Researcher: A tyrosine on one strand of the target, a PF06938 family protein from Leptospira, touches both chains of our antibody Fv.

The target sequence is: MARRLDSEIKVLSNGDWIFRGTKIEQRDVLSYFRKNLKEAPDGVYIDNQYGDLSENGYVHLEGYPVNLIRVSEIAGNLTFLTDGGDELSLSELELSTDRDGILIAKKKGNRLLKFKIARNVSAELSKYIEETETGHLLRTTTEKRELKETSEGPEVQLPDEFRNES

The starting Fv is: VH: QVQLVQSGAEVKKPGASVKVSCKASGYQFDLFAMNWVRQAPRQGLEWMGMIILYSDTIRYAQKFKDRVTMTRDTSTSTVYMELSSLRSEDTAVYYCARNAPVNGSIIPGAYWGQGTLVTVSS VL: DIVMTQTPLSLSVTPGQPASISCRSSESLLNKKGNISLYWYLHKPGQPPQLLIYLASNRASGVPDRFSGSGSGTDFTLKISRVEAEDVGVYYCMQYVRSPPTFGGGTKVEIK

The predicted pose of the binder on its target:
């Protein structure tokens, strides 16, 4: 059975990943961690597996941990690439803007784990965005959906049992 | 570049213990598991156990669980494998082998130490 | 424990000729993430083992494309399209779909 721990990893507002005071710089390590982030009701954790063993660690988020860095259209469907190497279809995502007007996404059903849409991707998406009387609409040949403005941000705290200072 | 440097060869008598060290260089030391694998003369590779440096999780192969102890010293980036109650059949080259991510997957034995020959003379 | 069976135990190969090594597992190696947790290592004389193939079919960094891995379920193959002198050593398959990780018995490849 997997036990959830404190990973001792913090993602800073500038997007840097810090482990025990040291910036993680290897792209393969960051890509692996980004690919294996999961959401629980009480936080966001890395699902780190070794065969049938699991070692899950909560992360402290002050910034967005995953970025959508590329978008492509295939047969009218938008597909996004994360900097964890995942491909996600538009149909899997809820898109909105955060409190600073940055485009963000989260998987349908998620509340905590949010993806930042990189500036270049936001620029490419602008050709699918229409203004309406009530806000903005994203329209492709196969989909139409509202873009909601929110007061949301990237922050996710560690569960209470791992917080011992403020 | 990740490198794993092991302690030197050892000669031991039956019934003694041996403690082999494996020093990792690289800032990934505490993030991924370290394995110990041995090879006796004219034998194949045999997994002995694993220490997950991040969480203090340790798993021993059943064959060795009563005789092996794996420990770590994070301040020196070093892991240790101690095998007690040595027998002549414990004569082998002992390797540390580190897991690492490659293309979004954790790969067992991505990097290997140079090996440590332990000879148990009867 | 998952038993890994390699055949043949040894190969003597004329340089430039192909070689094929079989690995059979006692259980499926497909993990819950949909990957085949099967690995190939080469143990050259005087060197530590080195990773050749991960997840059944992917070449590790720096491994020549004359090496290829294939297979599914319980049957796996490592192929060397043209054996060279530097390929001499003992080849091991290994599973890590579940603990403990287990190795095949090895296949010794020699140049004739």

Modeller: That residue is the target's Tyr50. I mark antibody residues HC for heavy chain or LC for light chain, numbered sequentially along each, and unmarked residues belong to the target. Every structure here is predicted, and every binding outcome is inferred from those structures without measurement.

Researcher: The first candidate combines HC Tyr27Ala and LC Arg98Lys. The old side chains rest against Gln26 and Asp52, respectively. What happens?

Modeller: Computed binding stays about level. Both replacements only graze those partners, and LC Tyr96 loses a hydrogen bond to the Tyr50 backbone, so these contacts may matter little. The parent sequence, our best design so far, changes only when a candidate improves on it.

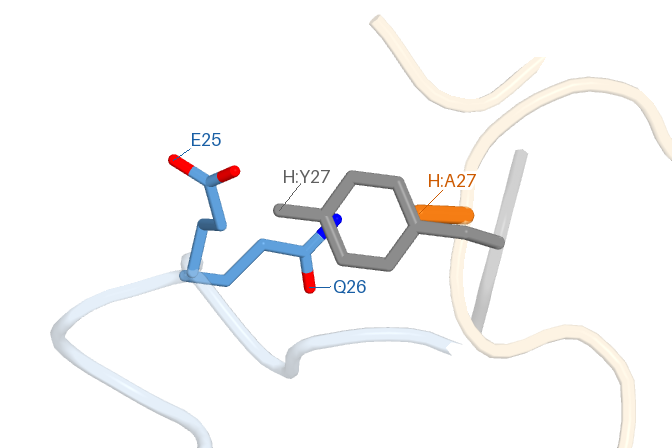
HC Tyr27Ala is shown near Glu25 and Gln26, with the old side chain gray, the new one orange and target residues blue. Throughout, dashed lines are the polar contacts of just the one model drawn; only those that persist from model to model count as bonds in the text.

Researcher: HC Ile52, in CDR-H2, lies against Tyr50 and Glu55. What does HC Ile52Trp do?

Modeller: It makes no appreciable difference to computed binding. Tryptophan keeps both contacts, reaches Ser54 and hydrogen bonds to Glu55. The bond from LC Tyr96 to Tyr50 disappears again, possibly offsetting those gains.

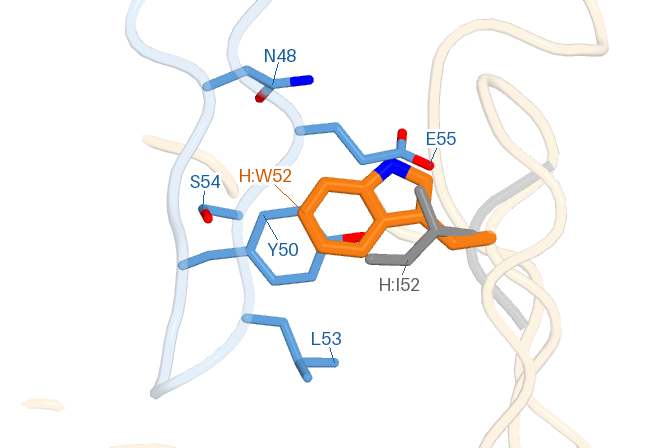
HC Ile52Trp is shown with Tyr50, Ser54 and Glu55.

Researcher: What about HC Asp30Glu together with HC Ile106Met? The aspartate touches Phe19 and forms a salt bridge with Arg20, while the isoleucine meets Tyr32 and Tyr50.

Modeller: Computed binding goes up, and both substitutions enter the parent sequence. The longer glutamate keeps the aspartate's contacts, while methionine retains Tyr32 but leaves Tyr50. Elsewhere, HC Leu31 reaches Ile24, HC Met50 meets Tyr50 and the HC Tyr54 backbone bonds to Arg20, although HC Phe32 leaves Tyr32. The interface may settle into a better fit, but neither substitution can be credited alone.

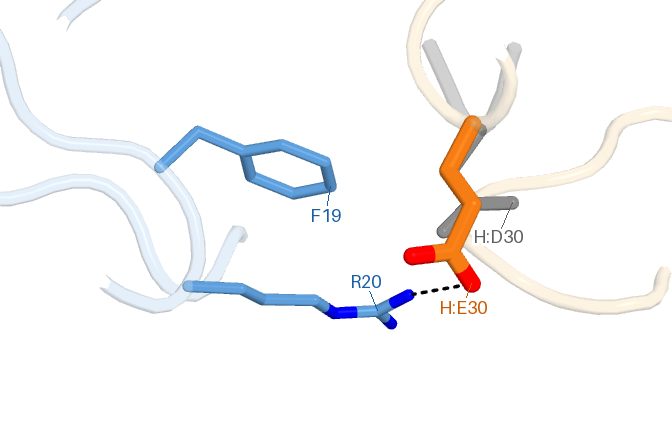
HC Asp30Glu is shown beside Phe19 and Arg20.

Researcher: HC Ser55, in CDR-H2, hydrogen bonds to the target's Glu55. How does HC Ser55Asp fare?

Modeller: Computed binding goes down, so serine stays. Aspartate gains a salt bridge with Arg3 and touches Leu5, but it replaces the hydrogen bond with a negative charge near Glu55. HC Thr57 also stops packing against that glutamate. Repulsion and the lost contacts probably outweigh the new bridge.

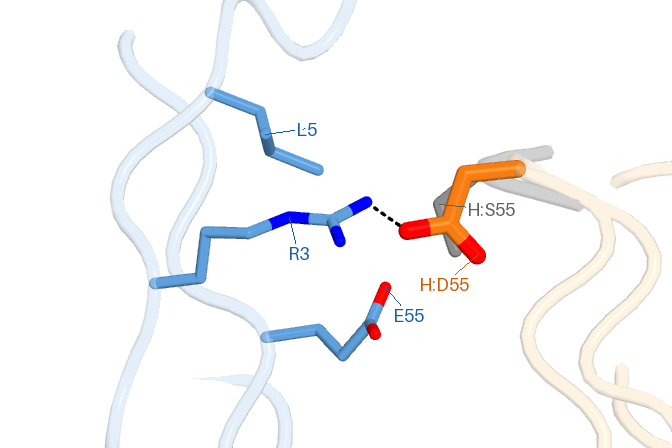
HC Ser55Asp is shown among Arg3, Leu5 and Glu55.

Researcher: Next door, HC Tyr54 leans on Phe19 and bonds to Arg20 through its backbone. What comes of HC Tyr54Phe?

Modeller: This sends computed binding up, and the substitution is carried forward. Phenylalanine keeps both interactions and adds Ile9 and Phe33. Without the hydroxyl, the ring probably suits this hydrophobic patch better. CDR-H1 adjusts too: HC Gln28 gains hydrogen bonds with Glu25 and Gln26, HC Leu31 trades Phe33 for Val29, and HC Glu30 leaves Phe19.

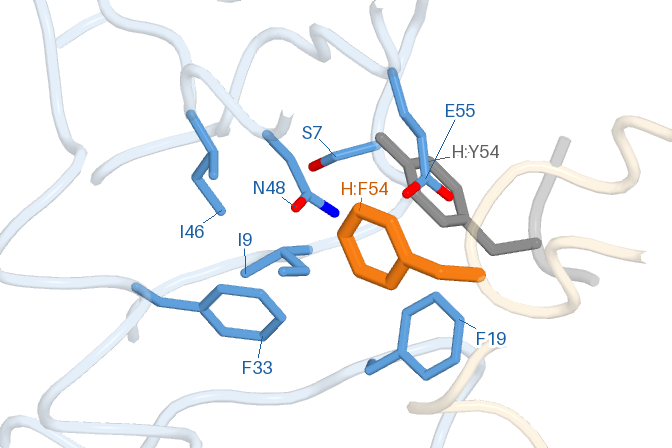
HC Tyr54Phe is shown with surrounding residues including Ile9, Phe19 and Phe33.

Researcher: LC Tyr96, in CDR-L3, sits against Tyr50 and Gly51. What happens with LC Tyr96Phe?

Modeller: Computed binding holds steady, and the parent sequence keeps tyrosine. Phenylalanine makes the same contacts, while HC Glu30 regains Phe19. The tyrosine's earlier hydrogen bond is already absent in this parent, which suggests its hydroxyl contributes little.

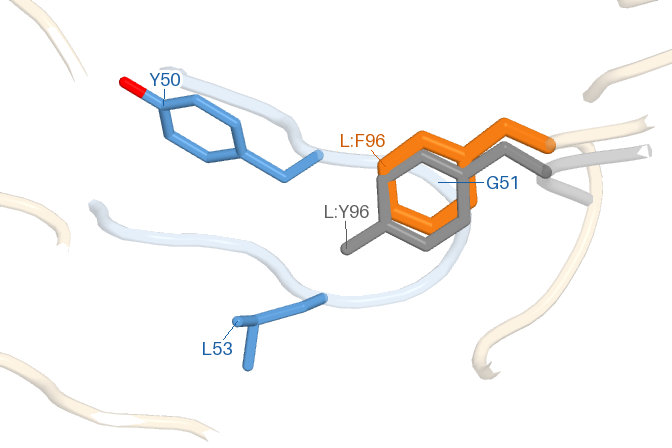
LC Tyr96Phe is shown with Tyr50, Gly51 and Leu53.

Researcher: HC Gln28 hydrogen bonds to the backbone of Lys23 and Glu25, and its own backbone bonds to Gln26. What about HC Gln28Asn?

Modeller: With asparagine, computed binding goes down, so glutamine remains. The new residue loses those bonds and merely brushes Ile24 and Gln26. Being one carbon shorter, it probably cannot reach the target loop's backbone. Nearby packing also shifts, including the loss of contact between HC Phe54 and Ile9.

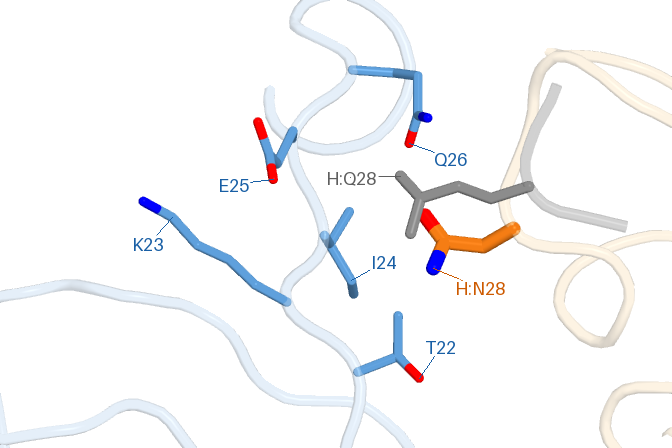
HC Gln28Asn is shown along the target loop from Thr22 to Gln26.

Researcher: LC Ser99, in CDR-L3, hydrogen bonds to Asp52 through both side chain and backbone. What follows from LC Ser99Leu?

Modeller: Computed binding goes up, and leucine joins the parent sequence. It preserves the backbone bond and exchanges the side-chain bond for contact with Leu53. HC Glu30 also regains Phe19, and HC Leu31 regains Phe33. Nonpolar packing seems worth more here than the serine hydroxyl.

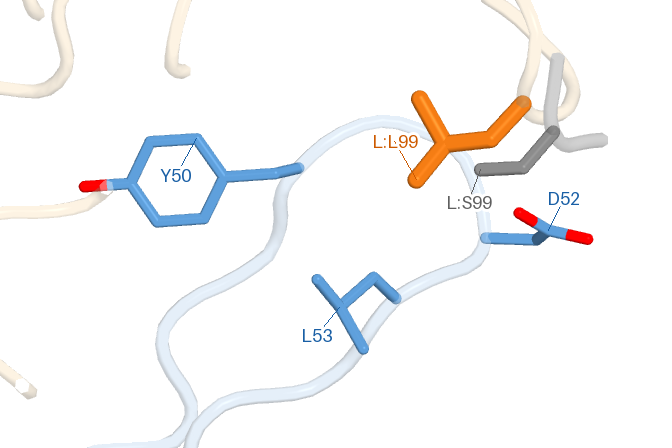
LC Ser99Leu is shown near Tyr50, Asp52 and Leu53.

Researcher: With that leucine touching Leu53 and bonding to Asp52, what does LC Leu99Lys do?

Modeller: It takes computed binding down, so leucine is retained. Lysine keeps the backbone bond but loses Leu53, and it forms no salt bridge with Asp52. Both comparisons at this position point to a preference for a hydrophobic side chain.

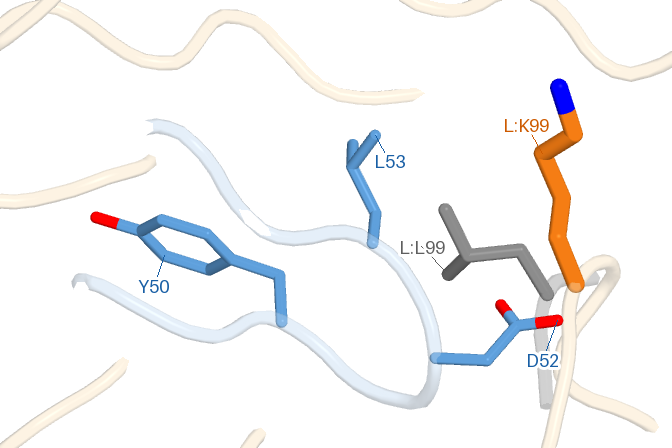
LC Leu99Lys is shown near Tyr50, Asp52 and Leu53.

Researcher: In the same loop, LC Val97 shares a backbone-to-backbone hydrogen bond with Asp52. How does LC Val97Ile compare?

Modeller: Computed binding is essentially unchanged, and valine stays. Isoleucine makes the same bond, and its extra carbon apparently finds nothing on the target to touch.

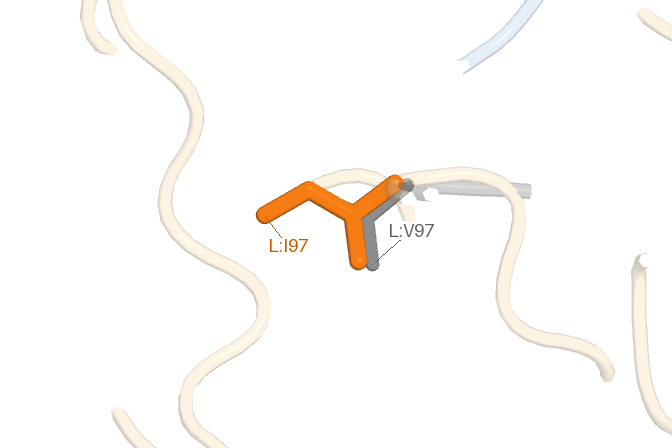
LC Val97Ile is shown with no target residue close enough to draw.

Researcher: HC Ser105, in CDR-H3, just skims Tyr32. And HC Ser105Thr?

Modeller: That candidate leaves computed binding about where it is, and the parent sequence stands. Threonine touches Tyr32 just as lightly, so its added methyl probably buries little surface.

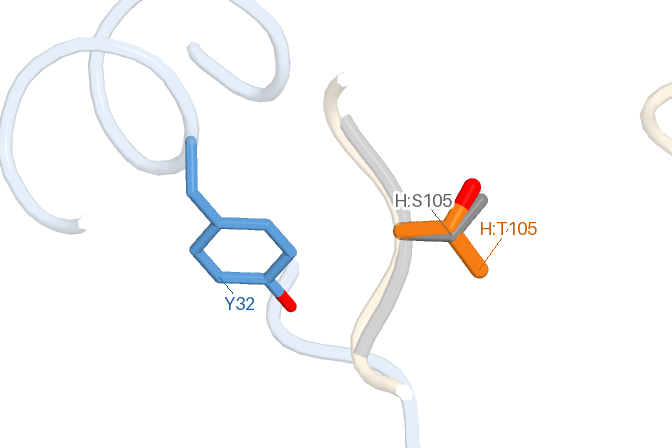
HC Ser105Thr is shown beside Tyr32.

Researcher: HC Pro101, also in CDR-H3, rests on the target helix at Asp28, Val29 and Tyr32. What does HC Pro101Tyr bring?

Modeller: Computed binding goes up, making this the new parent sequence. Tyrosine keeps Val29 and Tyr32 but leaves Asp28. Elsewhere, HC Ser55 gains Leu5 and HC Met106 gains Asn48, while HC Thr57 and LC Leu99 lose their packing against Glu55 and Leu53, and HC Arg59 approaches the like-charged Arg3. An aromatic ring may cover the helix better, or removing proline may relax the loop. The contacts alone do not settle it.

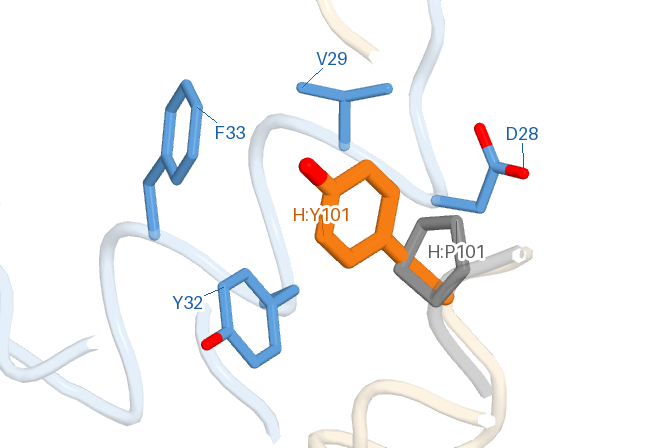
HC Pro101Tyr is shown with Asp28, Val29, Tyr32 and Phe33.

Researcher: HC Leu53, in CDR-H2, bonds to Arg20 through its backbone. What is the result of HC Leu53Lys?

Modeller: Here computed binding goes down, and leucine stays. Lysine touches Phe33 and hydrogen bonds to Asn48 and Tyr50, but the Arg20 bond is lost, as is one between HC Thr57 and Glu55. Those losses, and perhaps the cost of partly burying a charge beside aromatic rings, may exceed the gains.

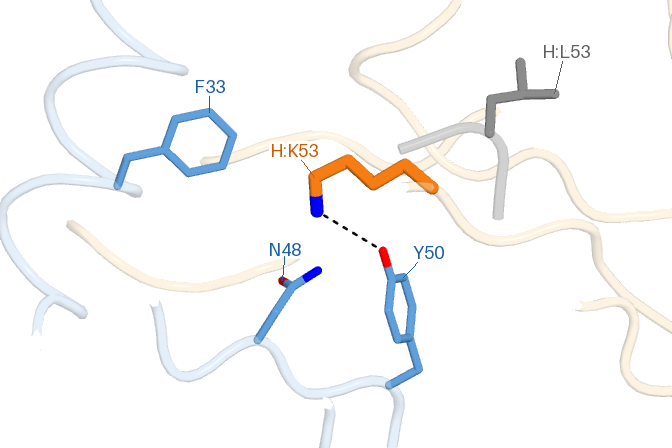
HC Leu53Lys is shown with Phe33, Asn48 and Tyr50.

Researcher: Back at the helix, HC Tyr101 contacts Val29 and Tyr32. What about HC Tyr101Phe?

Modeller: Computed binding hardly moves, so tyrosine is kept. Phenylalanine touches the same residues, though HC Met106 loses Asn48. The advantage over proline therefore seems independent of the hydroxyl.

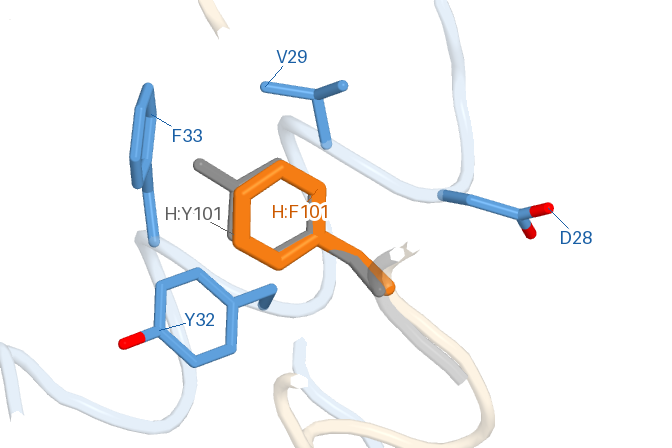
HC Tyr101Phe is shown with Asp28, Val29, Tyr32 and Phe33.

Researcher: HC Thr57, in CDR-H2, hydrogen bonds to Arg3 and Glu55. How does HC Thr57Ser turn out?

Modeller: Computed binding is much the same, and threonine remains. Serine makes both bonds, suggesting that the hydroxyl is the useful part. HC Ser55 loses Leu5, while HC Arg59 moves clear of Arg3.

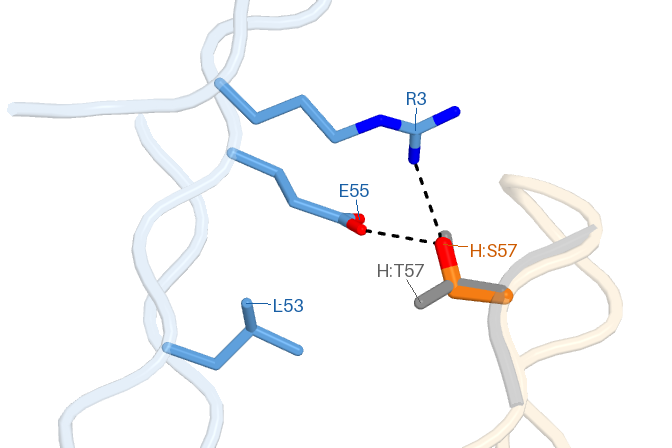
HC Thr57Ser is shown with Arg3, Leu53 and Glu55.

Researcher: Which design is best overall?

Modeller: The one carrying HC Asp30Glu, HC Tyr54Phe, HC Pro101Tyr, HC Ile106Met and LC Ser99Leu. Its computed binding is far above that of the starting Fv, and its interface is predicted with confidence.

Its sequence is: VH: QVQLVQSGAEVKKPGASVKVSCKASGYQFELFAMNWVRQAPRQGLEWMGMIILFSDTIRYAQKFKDRVTMTRDTSTSTVYMELSSLRSEDTAVYYCARNAYVNGSMIPGAYWGQGTLVTVSS VL: DIVMTQTPLSLSVTPGQPASISCRSSESLLNKKGNISLYWYLHKPGQPPQLLIYLASNRASGVPDRFSGSGSGTDFTLKISRVEAEDVGVYYCMQYVRLPPTFGGGTKVEIK

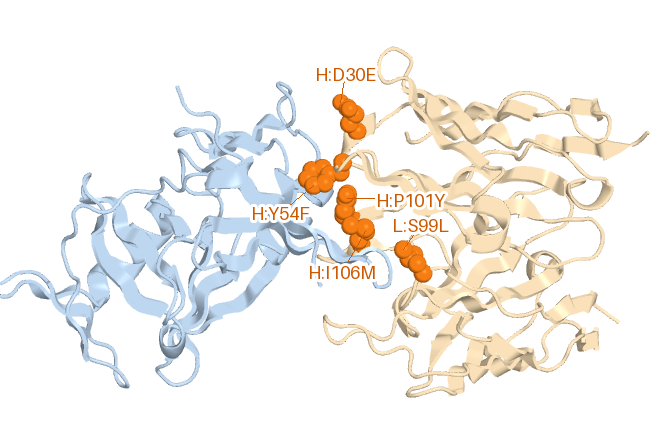
The final complex is shown with the target pale blue, the antibody pale orange and side chains that differ from the start as orange spheres.

Researcher: So what does this target want from a binder?

Modeller: The predictions favor hydrophobic cover over three areas. HC Phe54 and HC Leu31 meet the patch around Phe19 and Phe33, with phenylalanine preferred to tyrosine at HC position 54. Either ring suits HC position 101, against Val29 and Tyr32. Around Tyr50 gather HC Ala33, HC Met50, HC Ile52, HC Met106, LC Tyr96 and LC Leu99, the last favored over serine or lysine.

Around that packing, the models favor polar groups with the reach to meet their partners: glutamine at HC position 28 for the target loop's backbone, an acid at HC position 30 for Arg20, and small hydroxyl-bearing residues at HC positions 55 and 57 for Glu55. Backbone bonds also tie CDR-H2 to Arg20 and CDR-L3 to Asp52.

The predictions argue against shortening HC Gln28, placing an acid beside Glu55, or replacing HC Leu53 or LC Leu99 with lysine. A new salt bridge or hydrogen bond need not raise computed binding when the charge behind it suits its surroundings poorly.